Designing a minibinder against the flagellar protein FlgN

How do you cover a greasy surface that is studded with charges? That is the problem posed by this site on FlgN, a flagellar protein from the Terrabacteria group. Its helices display leucines, valines and aromatic rings right beside arginines and acids, and a charge that gives up its water generally needs a partner in return.

Our target has this sequence: MHMGSTAGQLRQILERELAIHRELLRLARSRHLLLKQGRFDEAADLAVLEAAYIVTLRELEARRRQLRHKTSTTVPDVATFTRQIATLVRGLGAVERANRTLWSERVLAPALAAIASASTSQAQARLN

We begin with this 84-residue minibinder: MRKLLRLIEEFLELVKAVESTDDPEAAARAVSAKWGEIMDVLDAGIDGSPDDDDGDDYSSYYFAWKLLDVIQAAFRRRLRRRRR

Backbone model:
């Protein structure tokens, strides 16, 4: 119990970080479904909410680094939180990669192909 | 990090150039190539993630991803305006 208030604060910060990583993964999966359905503007709206969570996460990470500097890393359950967060980060990375790929296939590539096709058609019409 | 921001700036400039270029096919290829460079940087960042020391900086990777999401929305708005 008396491992110090710094150790208790570190645990609470890690619990909040874990909760944010879980929420980011949930939102990224929701964006994936929206992208598959062609609901691109709704997916963009979720990204705004994710940005707010990421700002909070940045603040928590900075505070955790400050507390780690003041105390040893022998706080109970730190390894468990770190492992759970690492698992969520891998999952989030995979979903975000899939989201970027889906967007490029559904939005970027067709748009670039349409631009190239329209230019060729205009050039042929002028020559004819 | 600095590399990613630079690539994003270059991507946005290439997208703007599509609107005024005399060679839309070359411009489209340049946009596509730059997007691939950005994807490679993002994939390398996560695949090479350090375990203990850099676990503290996950938000930095997440910010890069969110900047790209904002750019995606802006790209779609420009394309909708050009459809005539």
């Amino acid at each position: 119990m008396h491992m110090g208030s710094t150790a208790g604060q570190l645990r609470q910060i890690l619990e909040r970080e874990l909760a944010i990583h879980r929420e980011l993964l949930r939102l990224a999966r929701s964006r994936h479904l929206l992208l598959k359905q062609g609901r691109f503007d709704e997916a963009a709206d979720l990204a705004v909410l994710e940005a707010a969570y990421i700002v909070t996460l940045r603040e928590l990470e900075a505070r955790r680094r400050q507390l780690r500097h003041k105390t040893s890393t022998t706080v109970p359950d730190v390894a468990t939180f770190t492992r759970q967060i690492a698992t969520l980060v891998r999952g989030l990375g995979a979903v975000e990669r899939a989201n970027r790929t889906l967007w490029s296939e559904r939005v970027l590539a067709p748009a670039l192909a349409a631009i190239a096709s329209a230019s060729t058609s205009q050039a042929q019409a002028r020559l004819n | 990090m600095r590399k990613l921001l630079r690539l994003i700036e270059e991507f946005l400039e290439l997208v703007k150039a599509v609107e005024s270029t005399d060679d839309p096919e070359a411009a489209a290829r340049a946009v596509s190539a730059k997007w691939g460079e950005i994807m490679d940087v993002l994939d390398a960042g996560i695949d090479g993630s350090p375990d203990d020391d850099d676990g503290d900086d996950y938000s930095s990777y997440y910010f890069a991803w969110k900047l790209l999401d904002v750019i995606q929305a802006a790209f779609r708005r420009r394309l909708r305006r050009r459809r005539r």

Everything here is computed rather than measured, both the structures of the complexes and the effects on binding judged from them. The binder meets FlgN mainly through helix 2, helix 3 and the loop between them. Each variant is made from the best design so far, which we call the parent sequence, and mutations are always in the binder.

1. We start with P24F/D43Q, in helix 2. P24 rests against target S119, while D43 forms salt bridges with target R97 and R100. Relative to the parent sequence, predicted binding deteriorates sharply. F24 still meets S119, but Q43 offers only packing and a hydrogen bond to R97. Removing an acid beside two arginines may be the cost, though we cannot separate the mutations. We keep neither.

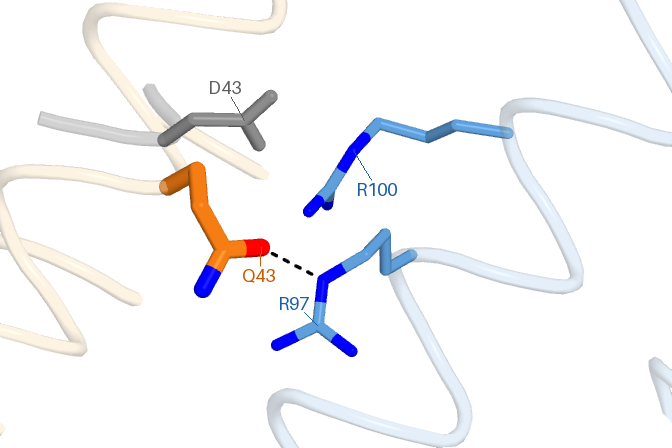
D43Q beside target R97 and R100, with the old side chain gray, the new one orange and target residues blue, as in every close-up. Each close-up shows one of several predicted models, with close polar atoms joined by dashes; a bond that most other predictions lack is treated as absent in the text.

2. Next is M39Q/W65Y. M39 touches target R100, and W65, in helix 3, lies across target L92, G93 and E96. This variant is predicted to be roughly affinity-preserving. Q39 adds a hydrogen bond to R100, while the smaller Y65 retains only E96. Perhaps a gain offsets a loss, or perhaps neither matters much. The parent sequence stays.

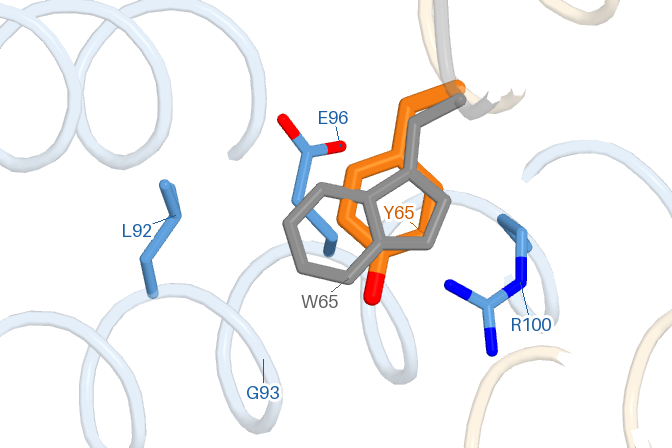
W65Y beside target L92, G93, E96 and R100.

3. Now consider W35M/D69I. W35, in helix 2, sits against target W103, S104 and L108. D69, in helix 3, pairs with target R31, close to the target acids E50 and E96. Bearing these mutations, the binder is expected to bind far less strongly, and we drop them. The complex is too uncertain to read new contacts from, but losing a broad ring and a salt bridge together is a plausible cause.

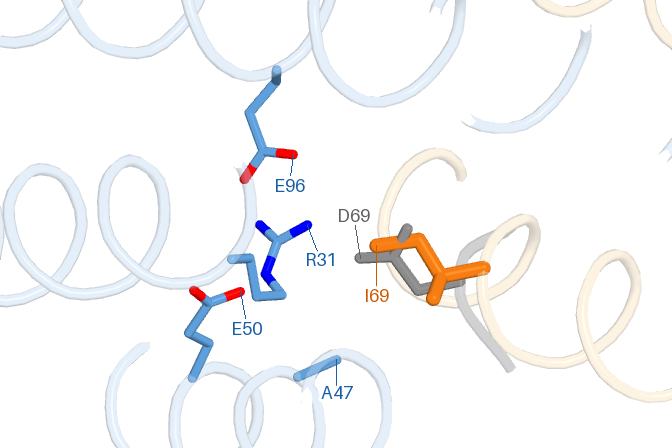
D69I, laid onto the parent's pose, with target R31, A47, E50 and E96.

4. In D57Y/F75Y, we replace a loop aspartate near the like-charged target E61, and a helix 3 ring nestled among target W103, V107, L108 and A111. With these in place, modelled binding is much weaker than for the parent sequence, which we retain. No reliable arrangement emerges. The added hydroxyl at 75 may suit that nonpolar patch poorly, but the loop mutation could also be responsible.

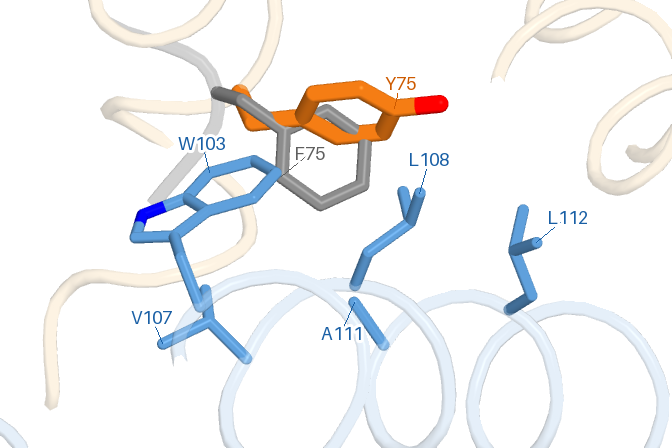
F75Y among target W103, V107, L108, A111 and L112.

5. Y62R/R76W changes two helix 3 residues. Y62 hydrogen-bonds to target H21 and fits among target L24, I54, L57 and L92. R76 lies on target F40 and V107 and pairs with target D41. Our model suggests that these mutations severely hinder recognition, so both are discarded. The binder cannot be placed with confidence; I suspect the charge introduced among leucines, the removal of D41's partner, or both.

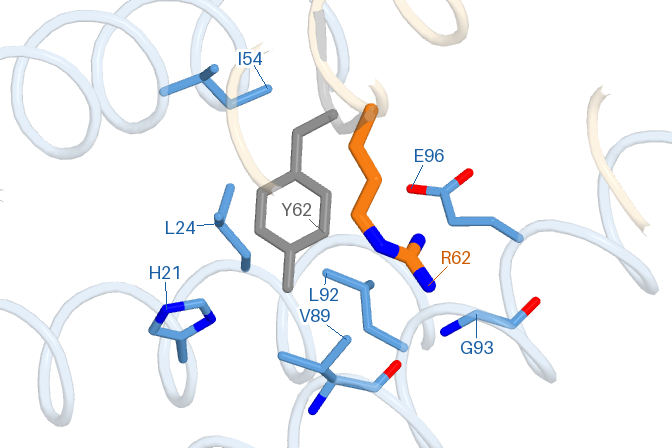
Y62R, laid onto the parent's pose, with target H21, L24, I54, V89, L92, G93 and E96.

6. Take V31I/Q72M. V31, in helix 2, touches target L112, and Q72, in helix 3, touches target W103. Predicted affinity stands above that of the parent sequence, so we carry both forward. Each new side chain keeps the same partner. The likely benefit is more nonpolar surface against a leucine and an indole ring, although neither mutation can claim it alone.

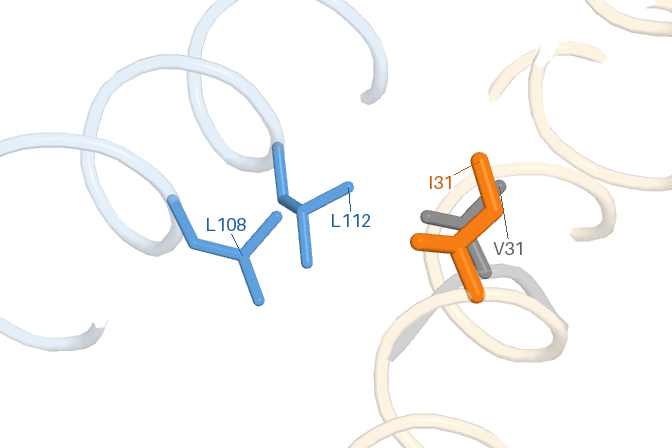
V31I beside target L108 and L112.

7. We turn to D54F/F63E. In the loop, D54 only grazes target R65; in helix 3, F63 leans on target I54, V55 and R58. Computed binding improves, and this becomes the parent sequence. E63 still packs against target I54 and R58, and now forms a salt bridge with that arginine. The binder's F54 finds no lasting partner, so the charge pair is the more visible explanation, though it is not tested separately.

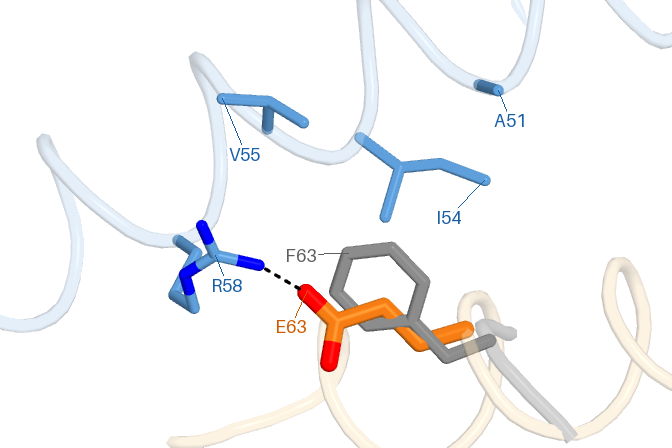
F63E beside target A51, I54, V55 and R58.

8. Y58R/Y62W replaces two helix 3 tyrosines. Y58 contacts target H21, I85 and V89, and Y62 hydrogen-bonds to H21 from its hydrophobic pocket. The prediction marks this variant as strongly affinity-lowering, and we leave it behind. The new arginine keeps V89 and a backbone hydrogen bond to target E61, while W62 touches target I54, V89 and L92. Neither reaches H21, suggesting that the tyrosines provide a fit these replacements cannot reproduce.

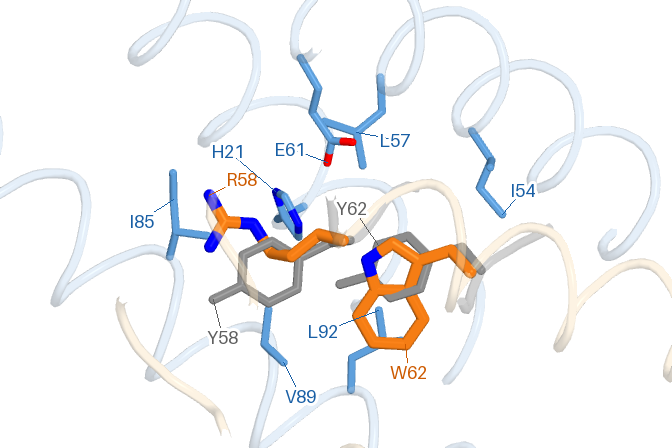
Y58R/Y62W with target H21, I54, L57, E61, I85, V89 and L92.

9. With Y62H/R76H, we revisit the tyrosine at target H21 and the arginine paired with target D41. Carrying both histidines, the binder is predicted to hold FlgN far less tightly, so the parent sequence stands. H62 preserves the hydrogen bond but loses target L57. H76 stays on target F40 and V107 without the salt bridge. Histidine, smaller and mostly neutral, may lack the reach at one position and the charge at the other.

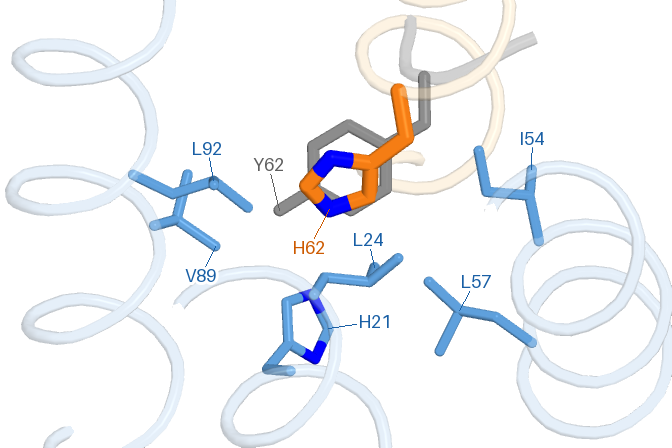
Y62H among target H21, L24, I54, L57, V89 and L92.

10. Next comes I46F/M72E. The loop's I46 has no consistent contact with FlgN, and M72 rests on target W103. With this pair in place, expected binding is weaker than for the parent sequence, and we keep neither. F46 does reach target V89 and G93, and E72 remains against W103. Putting a carboxylate against that ring probably costs more than the added packing returns.

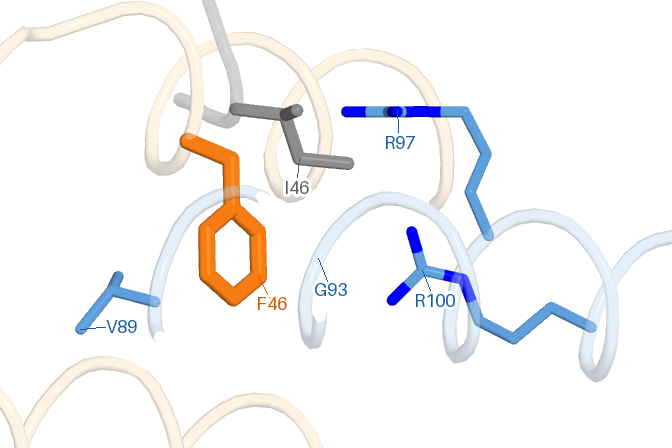
I46F near target V89, G93, R97 and R100.

11. I46M/R76K alters the same loop residue, along with the arginine that spans target F40, V107 and D41. Modelled affinity falls far below that of the parent sequence, which stays. M46 makes no stable contact, and K76 keeps the packing but misses D41. The charge is unchanged, so arginine's length and hydrogen-bonding geometry may be what counts, though the loop could contribute.

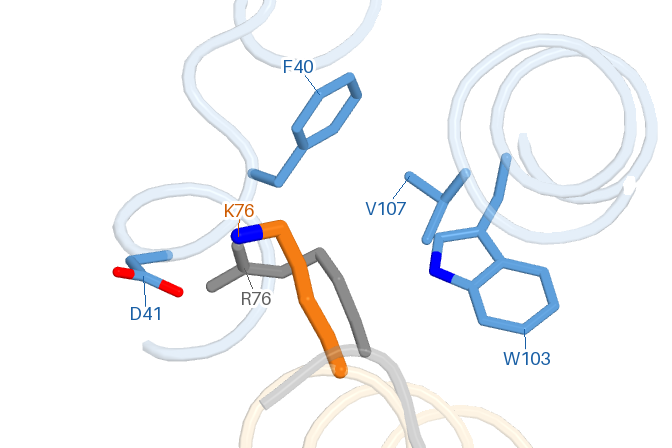
R76K beside target F40, D41, W103 and V107.

12. Now A28V/K66A. A28, in helix 2, touches target L112. K66, in helix 3, lies against target A47 and I54 and forms salt bridges with target E50 and E96, near the positive target R31. Predicted binding improves on the parent sequence, and we adopt both mutations. V28 spreads across target A111, L112 and I115, while A66 keeps only A47. Broader packing, relief from repulsion by R31, or both may outweigh the lost salt bridges.

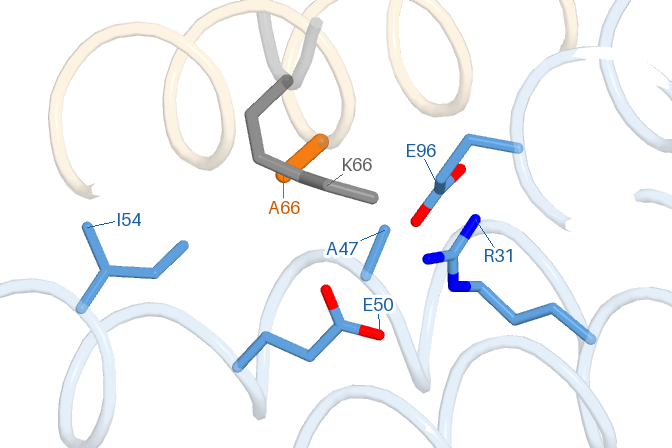
K66A with target R31, A47, E50, I54 and E96.

13. I46M/S59I combines the unengaged loop position with a helix 3 serine that touches target L57 and R58 and hydrogen-bonds to target E61. The variant is computed to be about affinity-neutral, and is not carried forward. I59 packs against all three without the serine's hydrogen bonds, while the binder's Y58 rearranges its contact with E61. Packing may compensate for the polar contacts given up.

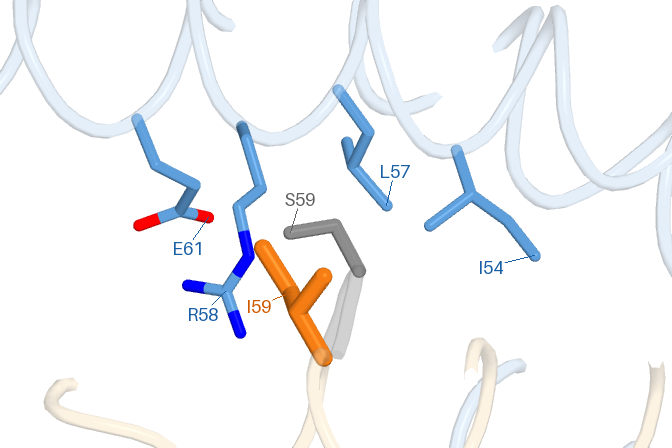
S59I beside target I54, L57, R58 and E61.

14. In P24F/A73G, the helix 2 proline now just brushes target I115, and the helix 3 alanine sits against target W103. Bearing these mutations, the binder is predicted to bind with much the same strength, so the parent sequence remains. F24 settles on I115, while G73 scarcely reaches W103, possibly an even trade. Tolerance of P24F here points toward D43Q as the trouble in the first variant, although the parent sequence differs.

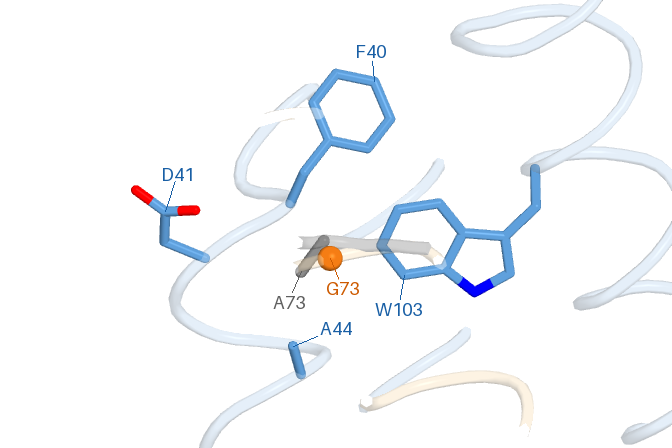
A73G near target F40, D41, A44 and W103.

15. Consider G55R/D69H. The loop glycine has no regular target partner; D69 pairs with target R31 and hydrogen-bonds to target W103, near target E96. With these in place, predicted binding is far weaker, and we set them aside. R55 makes a backbone hydrogen bond to target R64, and H69 hydrogen-bonds to R31 and E96. Those bonds seem a poor substitute for the salt bridge and the W103 contact.

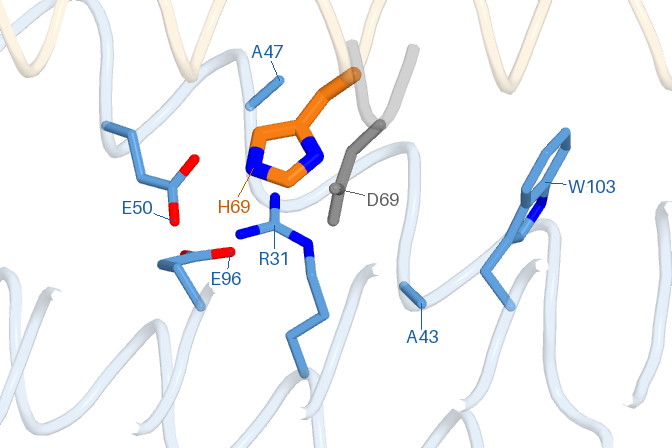
D69H with target R31, A43, A47, E50, E96 and W103.

16. L42F/D69H changes that same partner of target R31, together with a helix 2 leucine lying on target R100. Expected affinity stands far below that of the parent sequence, which we keep. F42 stays on R100, and H69 hydrogen-bonds to target R31, E50 and E96. Both D69H variants also lose the binder's E25 contacts with target I115 and S119. The shared mutation is the likeliest cause, though it is never tried alone.

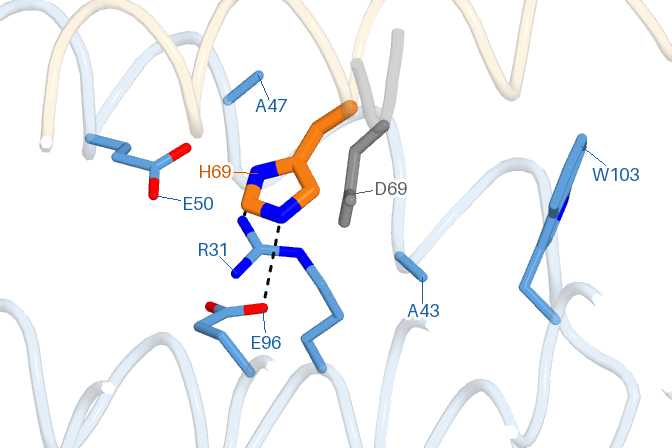
D69H beside target R31, A43, A47, E50, E96 and W103.

The best design overall is variant 12, which carries A28V/V31I/D54F/F63E/K66A/Q72M. It is predicted to bind far better than our starting design, with a confidently modelled interface.

Here is its sequence: MRKLLRLIEEFLELVKAVESTDDPEAAVRAISAKWGEIMDVLDAGIDGSPDDDFGDDYSSYYEAWALLDVIMAAFRRRLRRRRR

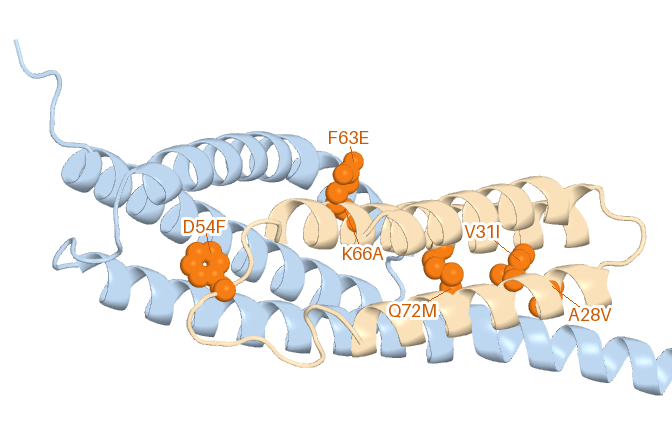
The whole final complex, with the target pale blue, the binder pale orange and side chains that differ from the start as orange spheres.

So what does FlgN want from a binder? Remembering that mutations come in pairs here, the predictions favor keeping the binder's aromatic anchors: Y58 and Y62 around target H21, W35 against target W103, and F75 against target V107 and L108. They favor modest nonpolar side chains nearby, with valine at binder position 28 and isoleucine at 31 toward target L112, and methionine at 72 over W103.

For the charges, they favor acids at binder positions 63 and 69, facing target R58 and R31, and a small neutral residue at 66. They also favor keeping arginine at 76 over target F40 and V107, although in the final model the binder's R77 supplies the salt bridge to target D41. They argue against replacing Y62, exchanging D69 for a neutral residue, or putting charges on the nonpolar patches facing binder positions 58, 62 and 72.